Q: The target is a DUF6960 family protein from Saezia sanguinis: MSEFSKNAFGTCVWNPAQGLELVHSESQATFPQFSVRIFRWIHADAEWLTLQYGDDVYKVKPQIFKAVPAPKFVLGEKVFVQRKKQAGNIVFMGWHFKHKHLVFLIAFDEKNHLVYILRVN

The starting binder is this nanobody: QVQLVESGGGLVQPGGSLRLSCAASGSTSSVNAYGWYRQAPGEQRESVASMNTGGITSYADSVKGRFTISRDNAKNTVALQMNSLKPEDTAVYYCHALRQTGILNYRYWGQGTQVTVSS

Structure prediction before any mutation:
């Protein structure tokens, strides 16, 4: 079964010991292992989901994709952080498995040296 | 910081072979994967081959069975053996290093080496 949704978001916690075949051979060398990142599902065919995280695209088997609530922000989005009185960019989007909420990292400089962690219930 | 220097590009006839090499220096112990990308005139840069520290490789469909990525950890080099070359393989080839933290990616690029496949 294939289902396409441009707005679906989810986690893919994976490492090679779970099975190399769960990640497409073209993605196996670079797909993040043990990752809490939230990927965007952008395409699907009979066998593979195509996932996006920023500028990176990967193909995985549907069984490792676990949906999460749709995030309010997307990677690369400029946001104003009231507590810091500064604008920054979203550079990371992840899932906190214990508390079951989204976590964003906001960078205030191009080198990501000055960052703020935002937790969203 | 990671510095990457490519070599081995050149002109070759269709059906021929080339071996590209990339010397890596700097903070290389933190690199998770090395790879090769290519860019033809008027095209976007595309991934060709990658290898991670665990030895897992990835190849673009257009090069599978013809190209082989390999690594010599002692010399901090990564190589791309290119066989059965076709005119459509003509491009500038870039060595690429990926350093992944649990949160952020850092990417490093060589200056590129030209590969031309022509009669």
């Amino acid at each position: 079964m294939s289902e396409f949704s441009k707005n679906a978001f989810g986690t893919c916690v994976w490492n090679p010991a779970q099975g190399l075949e769960l990640v497409h051979s073209e993605s196996q060398a670079t797909f993040p292992q043990f990752s809490v990142r939230i990927f965007r599902w952008i395409h699907a065919d009979a066998e593979w989901l195509t996932l996006q995280y920023g500028d990176d695209v990967y193909k995985v088997k549907p069984q490792i994709f676990k949906a999460v609530p749709a995030p309010k922000f997307v990677l690369g989005e400029k946001v104003f952080v009231q507590r810091k009185k500064q604008a920054g960019n979203i550079v990371f989007m992840g899932w906190h498995f214990k508390h079951k909420h989204l976590v964003f990292l906001i960078a205030f400089d191009e080198k990501n040296h000055l960052v703020y962690i935002l937790r969203v219930n | 910081q990671v510095q990457l220097v490519e070599s081995g590009g050149g002109l070759v006839q269709p059906g021929g072979s080339l071996r590209l090499s990339c010397a890596a220096s700097g903070s290389t112990s933190s690199v998770n994967a090395y790879g090769w990308y290519r860019q033809a005139p008027g095209e976007q840069r595309e991934s060709v081959a990658s290898m991670n520290t665990g030895g897992i490789t990835s190849y673009a469909d257009s090069v599978k069975g013809r190209f082989t990525i390999s690594r010599d950890n002692a010399k901090n080099t990564v190589a791309l053996q290119m066989n059965s070359l076709k005119p459509e393989d003509t491009a500038v080839y870039y060595c690429h290093a990926l350093r992944q933290t649990g949160i952020l990616n850092y990417r490093y690029w060589g200056q590129g080496t030209q590969v031309t496949v022509s009669s």

Where do they meet?

A: The nanobody's CDR2 lies against a helical stretch and loop spanning target Pro16 to Ala29. CDR3 reaches target Thr30, the charged Arg37 and Asp56, and a hydrophobic strand surface formed by Val91, Phe92 and Leu105. Numbering runs sequentially along each chain, without an antibody scheme. All structures and binding effects here are computed rather than measured.

Q: What do Ile103→Tyr and Asn105→Asp in CDR3 do in the first trial?

A: They improve predicted binding, and both enter the working design. Tyr103 keeps isoleucine's contact with target Phe92 and also reaches target Leu105. Asp105 trades hydrogen bonds to target Arg37 and Asp56 for a salt bridge with Arg37, though it sits near the like charge of Asp56. Either mutation could account for the gain.

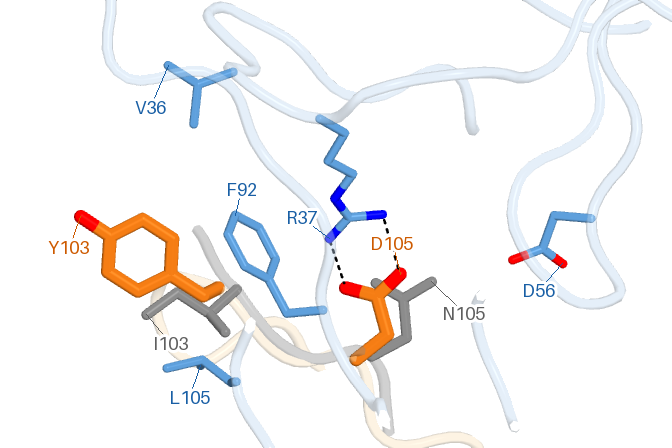
Ile103→Tyr and Asn105→Asp, with old side chains gray, new ones orange, and target residues including Arg37, Asp56, Phe92 and Leu105 blue. Each close-up shows one of several predicted models, with close polar atoms joined by dashes; the description keeps to bonds found in a majority of the models.

Q: What about Ser58→Val in CDR2 with Tyr103→Phe?

A: Predicted binding is reduced, so neither stays. Ser58 hydrogen-bonds to the target backbone at Ser25, Gln28 and Ala29. Valine has no hydroxyl and merely rests against target Glu26 and Ala29, while Phe103 loses target Leu105. Binder Asp61 is no longer near the like-charged target Glu26, but that apparently does not compensate.

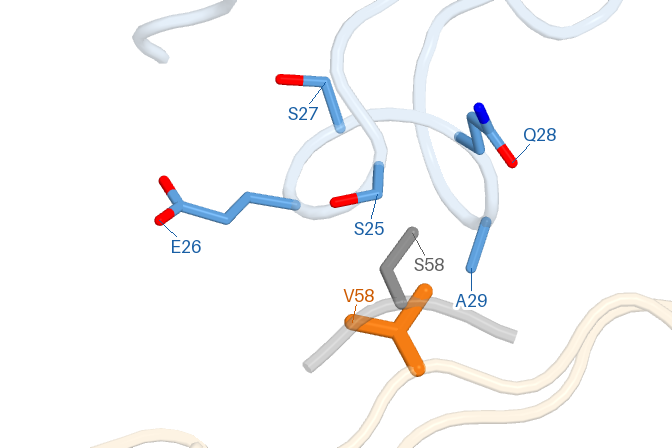
Ser58→Val beside target Ser25 through Ala29.

Q: And Gly102→Phe in CDR3?

A: This is a predicted gain, and Phe102 joins the working design. Glycine makes no lasting target contact, whereas the new ring lies against target Val36, probably burying hydrophobic surface that was unused.

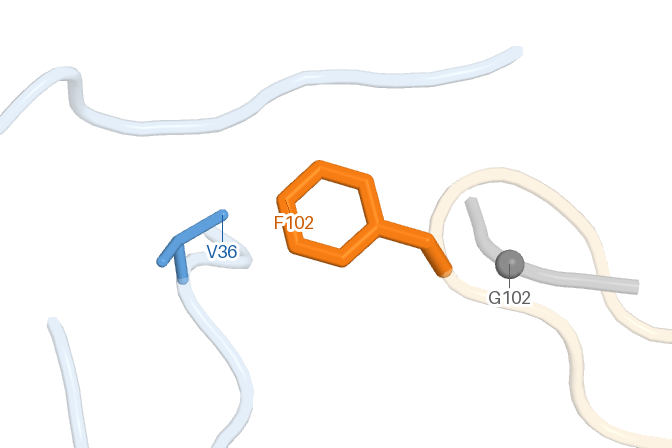
Gly102→Phe with target Val36.

Q: How do Phe102→Tyr and Leu104→Arg fare together?

A: They bring a predicted loss and are dropped. Tyr102 still meets target Val36. Leu104, however, nestles against target Val91, Leu105 and Asn112, while arginine only grazes Val91 and Arg37. A charge on this largely nonpolar patch is the likelier cause, though the trial does not isolate it.

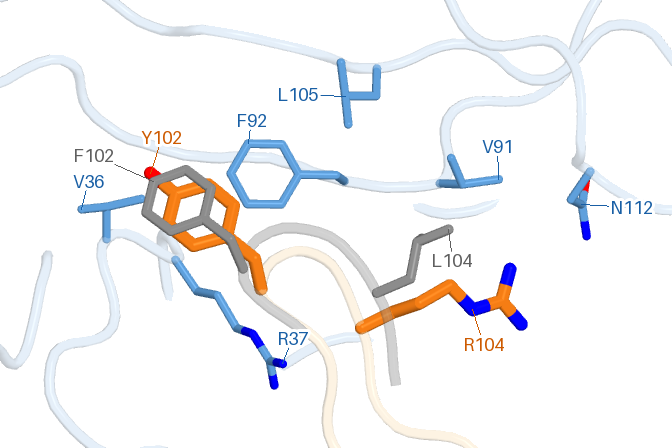
Leu104→Arg and Phe102→Tyr among target Val36, Arg37, Val91, Leu105 and Asn112.

Q: What happens with Ser58→Asn and Asp105→Tyr?

A: Predicted binding is greatly reduced, and the working design stands. The mutant has no reliable modelled placement, so its contacts cannot be read. The mutations remove both the serine that bonds to the target backbone and the charge that pairs with target Arg37, and either could matter.

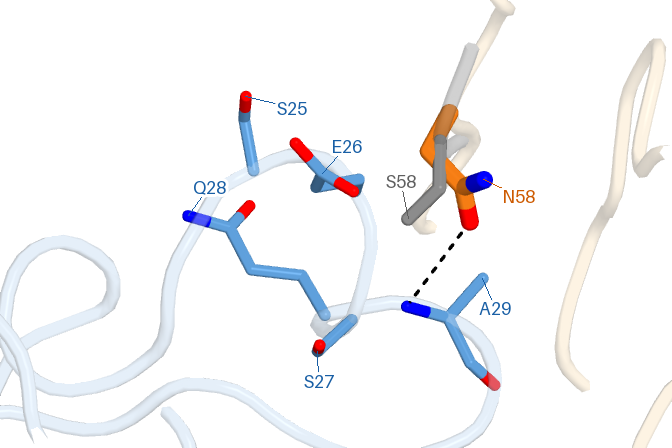
Ser58→Asn with the target stretch from Ser25 to Ala29.

Q: What does Leu98→Ile in CDR3 do?

A: It reduces predicted binding, so leucine remains. Both isomers touch target Thr30, and the contacts do not explain the difference.

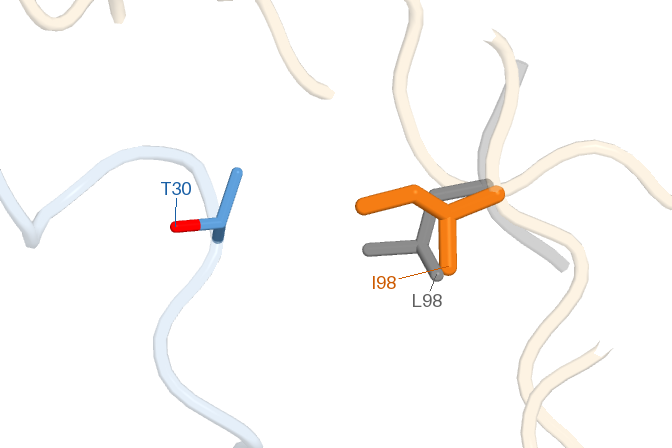
Leu98→Ile next to target Thr30.

Q: And Gln100→Trp, further along that loop?

A: The result is a predicted loss, and tryptophan is set aside. Gln100 hydrogen-bonds to the backbone of target Thr30, whereas tryptophan only leans on that residue. Bulk seems a poor substitute for the polar bond.

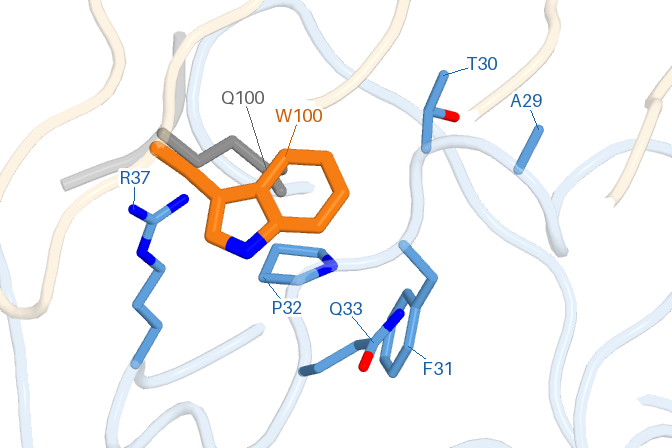
Gln100→Trp near target Ala29 through Gln33 and Arg37.

Q: What if Tyr103→Ile restores the starting residue?

A: Predicted binding is reduced, so Tyr103 stays. Both residues contact target Phe92 and Leu105 here, but the shorter, β-branched isoleucine may fit them less well. This suggests that tyrosine contributes to the gain in the first trial.

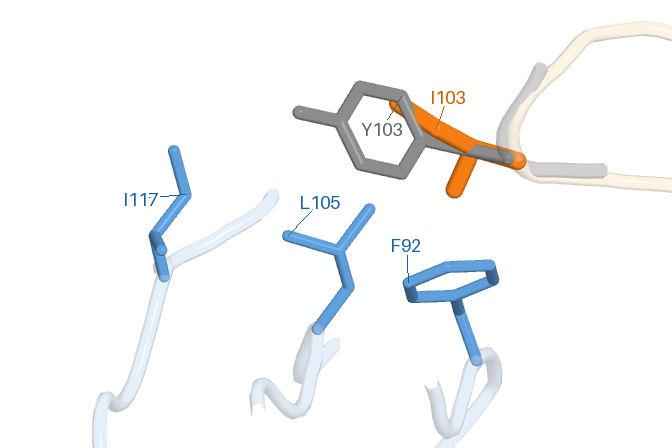
Tyr103→Ile with target Phe92, Leu105 and Ile117.

Q: How does Leu104→Asn do?

A: It gives a predicted loss and is discarded. Leucine's close fit against target Val91, Leu105 and Asn112 gives way to glancing contact with Arg37, Val91 and Asn112. Asparagine is similar in size but polar, so this position appears to need hydrophobic character.

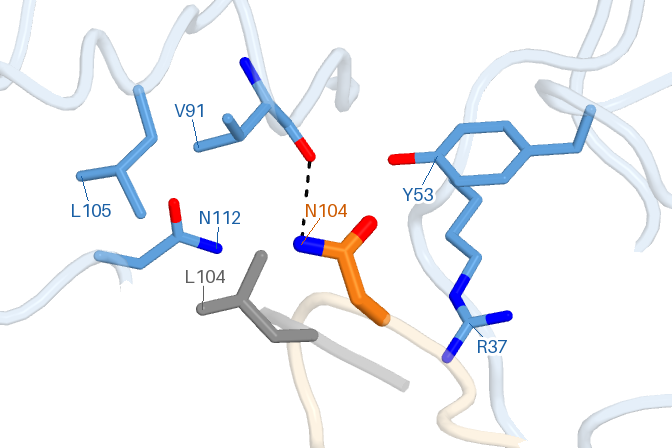
Leu104→Asn amid target Arg37, Val91, Leu105 and Asn112.

Q: What about Thr53→Ile in CDR2?

A: Predicted binding is essentially unchanged, and the working design keeps threonine. Neither side chain consistently engages the target, so the extra hydrophobic surface presumably has no partner.

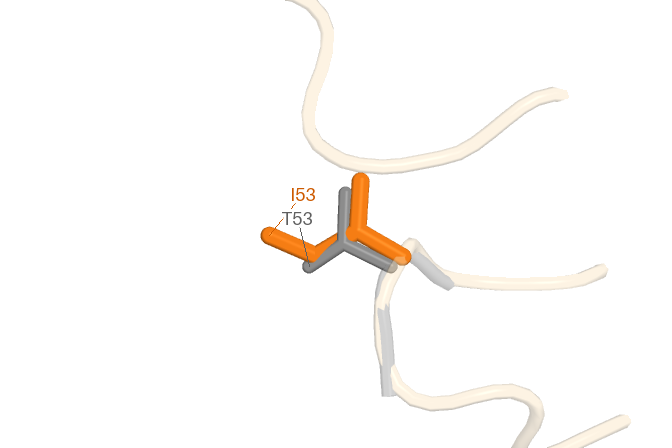
Thr53→Ile, with no target residue near enough to be drawn.

Q: And Gly54→Asp beside it?

A: This is neutral in the predictions and is not adopted. Glycine has no stable target contact, and aspartate only brushes target Gln33, apparently too lightly to matter.

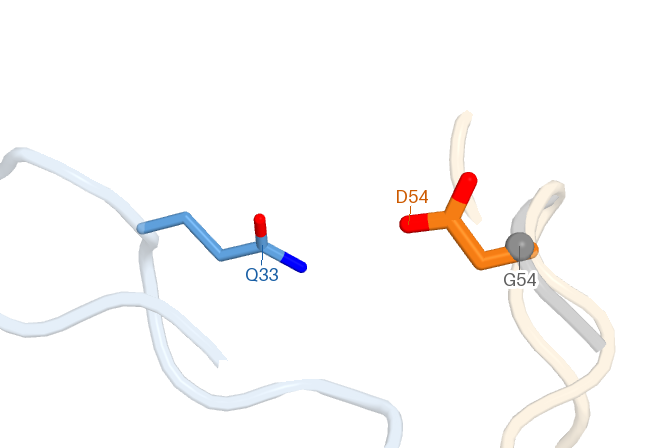
Gly54→Asp with target Gln33.

Q: What comes of Tyr103→Phe with Leu104→Trp?

A: Predicted binding holds about level, and neither is carried forward. Phe103 retains target Phe92 and Leu105 and adds a backbone hydrogen bond to target Tyr53. Trp104 meets the same partners as leucine, suggesting that a larger hydrophobic residue can fit there.

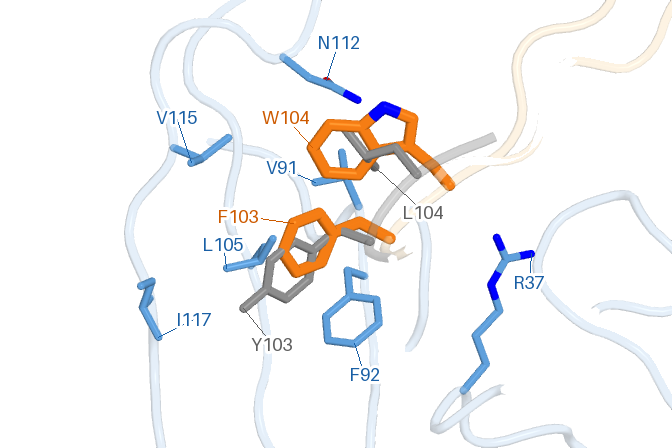
Leu104→Trp and Tyr103→Phe with target Val91, Phe92, Leu105 and Asn112.

Q: How about Asn32→Ser in CDR1 with Gln100→Arg?

A: Predicted binding is improved, and the working design takes both. Arg100 preserves the hydrogen bond to the backbone of target Thr30 and adds contact with Pro32, despite the nearby positive charge of target Arg37. Elsewhere, binder Asn52 gains a hydrogen bond to the backbone of target Ala29, and binder Leu98 loses contact with Thr30. Binder residue 32 has no steady contact in either form, so arginine is the more plausible contributor, although its effect is not isolated.

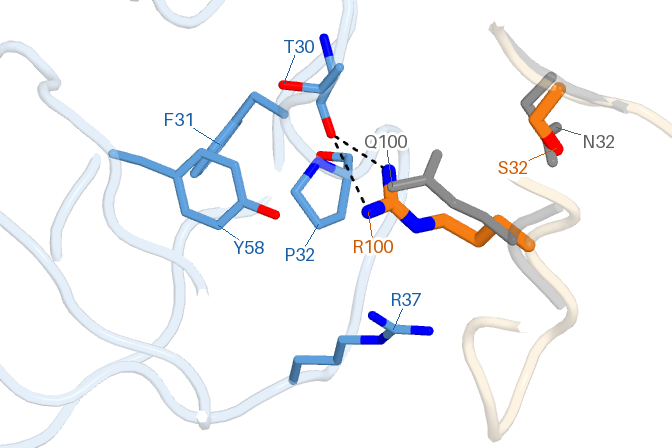
Gln100→Arg and Asn32→Ser, with target Thr30, Phe31, Pro32 and Arg37.

Q: What does Tyr103→Phe do alone?

A: It leaves predicted binding about unchanged, and tyrosine is retained. Either ring covers target Phe92 and Leu105, so the hydroxyl looks dispensable. That points toward Ser58→Val as the source of the second trial's loss, though the surrounding design differs.

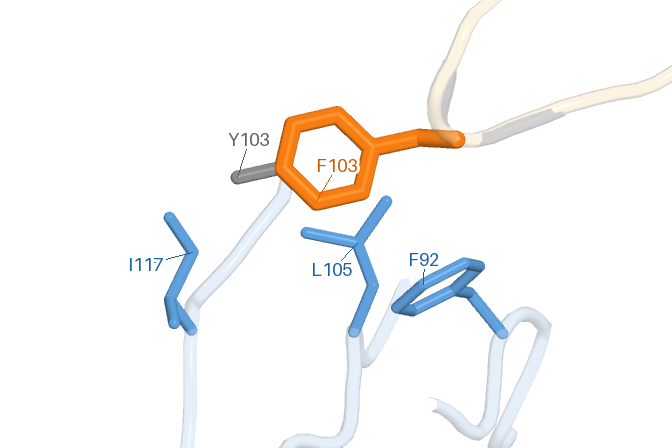
Tyr103→Phe beside target Phe92, Leu105 and Ile117.

Q: And Arg100→Lys?

A: The predicted loss is large, so arginine stays. Lysine still touches target Pro32 and sits near Arg37, but the hydrogen bond to the Thr30 backbone disappears. It may pay for the charge repulsion without the bond that arginine's guanidinium group can supply. Tryptophan lacks that bond too.

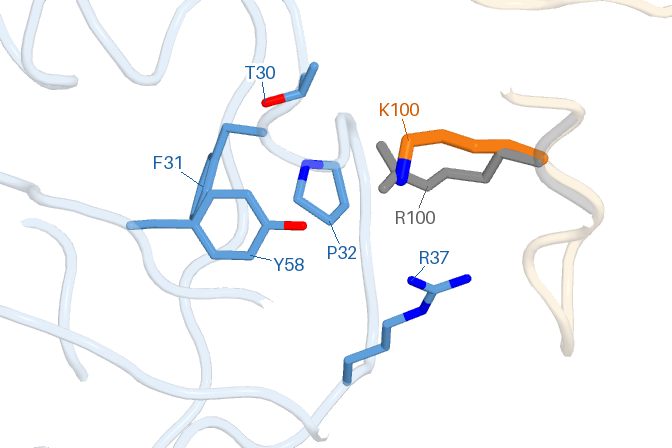
Arg100→Lys near target Thr30, Pro32 and Arg37.

Q: What follows from Tyr59→His in CDR2 with Tyr103→Met?

A: There is no clear change in predicted binding, and neither is kept. Binder residue 59 only skims target Ser25 and Glu26 either way. Methionine maintains contact with target Phe92 and Leu105, so a long, flexible hydrophobic chain can apparently stand in for a ring.

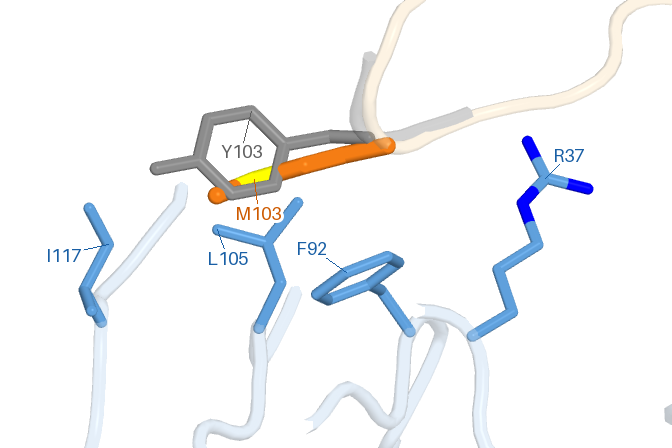
Tyr103→Met with target Arg37, Phe92, Leu105 and Ile117.

Q: What about Ser58→Arg with Tyr103→Ala?

A: Predicted binding is sharply reduced, and both are rejected. Arg58 touches target Glu26 but loses serine's bonds to the target backbone, while Ala103 reaches target Phe92 but not Leu105. The neighbourhood shifts too: binder Lys64 loses its hydrogen bond to target Ser25, binder Asp61 is no longer near Glu26, and binder Ile56 picks up target Ala29. Both mutations may contribute.

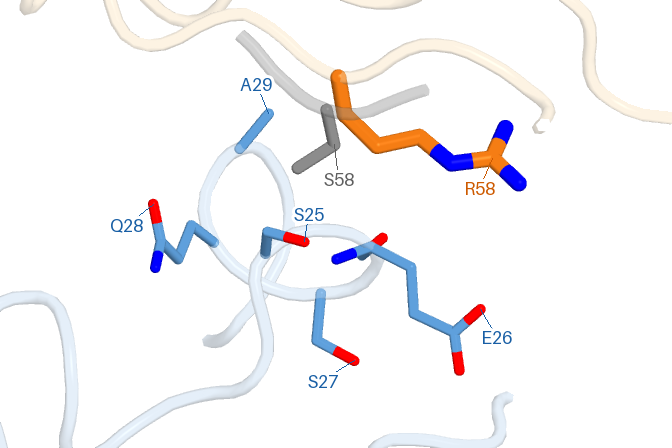
Ser58→Arg alongside target Ser25 through Ala29.

Q: And Asn52→Leu in CDR2 with Tyr103→Ile?

A: They produce a large predicted loss, leaving the working design as it is. Leu52 still touches target Ala29, but its side chain cannot hydrogen-bond to the backbone there. Ile103 keeps target Phe92 and gains a backbone hydrogen bond to target Arg37, yet loses Leu105. Isoleucine is already unfavorable alone, so the share due to Leu52 is uncertain.

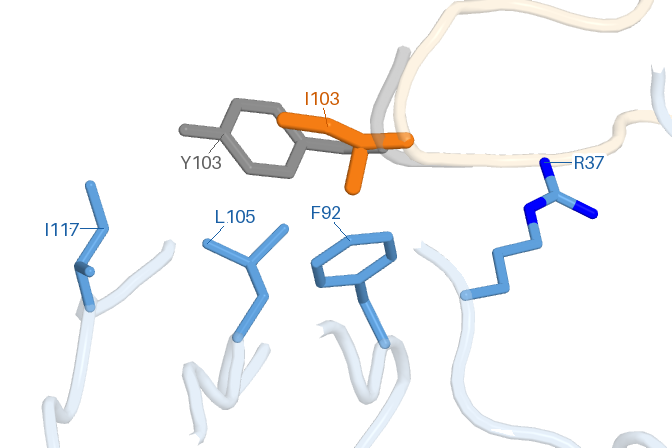
Tyr103→Ile among target Arg37, Phe92, Leu105 and Ile117.

Q: Which design is best overall?

A: It carries Asn32→Ser, Gln100→Arg, Gly102→Phe, Ile103→Tyr and Asn105→Asp. Its predicted binding is greatly improved over the start, and its interface is modelled with confidence. Its sequence is: QVQLVESGGGLVQPGGSLRLSCAASGSTSSVSAYGWYRQAPGEQRESVASMNTGGITSYADSVKGRFTISRDNAKNTVALQMNSLKPEDTAVYYCHALRRTFYLDYRYWGQGTQVTVSS

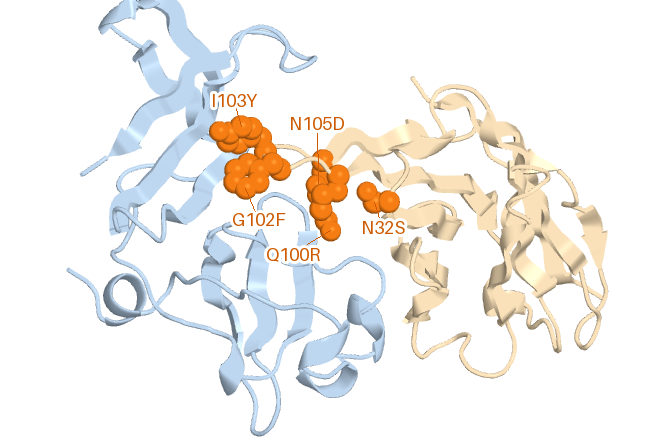
The whole final complex, with the target pale blue, the binder pale orange and the side chains that differ from the start as orange spheres.

Q: What does this target want from a binder?

A: The predictions favor a hydrophobic run in CDR3. Phe102 covers target Val36, Tyr103 covers target Phe92 and Leu105, and Leu104 sits against target Val91, Leu105 and Asn112. Phenylalanine or methionine appears acceptable at binder position 103, as does tryptophan at 104. Alongside, binder Asp105 and Arg107 form salt bridges with target Arg37 and Asp56, respectively.

They also favor side chains that hydrogen-bond to the target backbone between Ser25 and Thr30, as binder Asn52, Ser58 and Arg100 do. Every variant that gives up those bonds shows a predicted loss, although the mutations at 52 and 58 always come paired with others. The binder choices to avoid are lysine or tryptophan at 100, isoleucine at 98, short or β-branched residues at 103, and polar or charged residues at 104.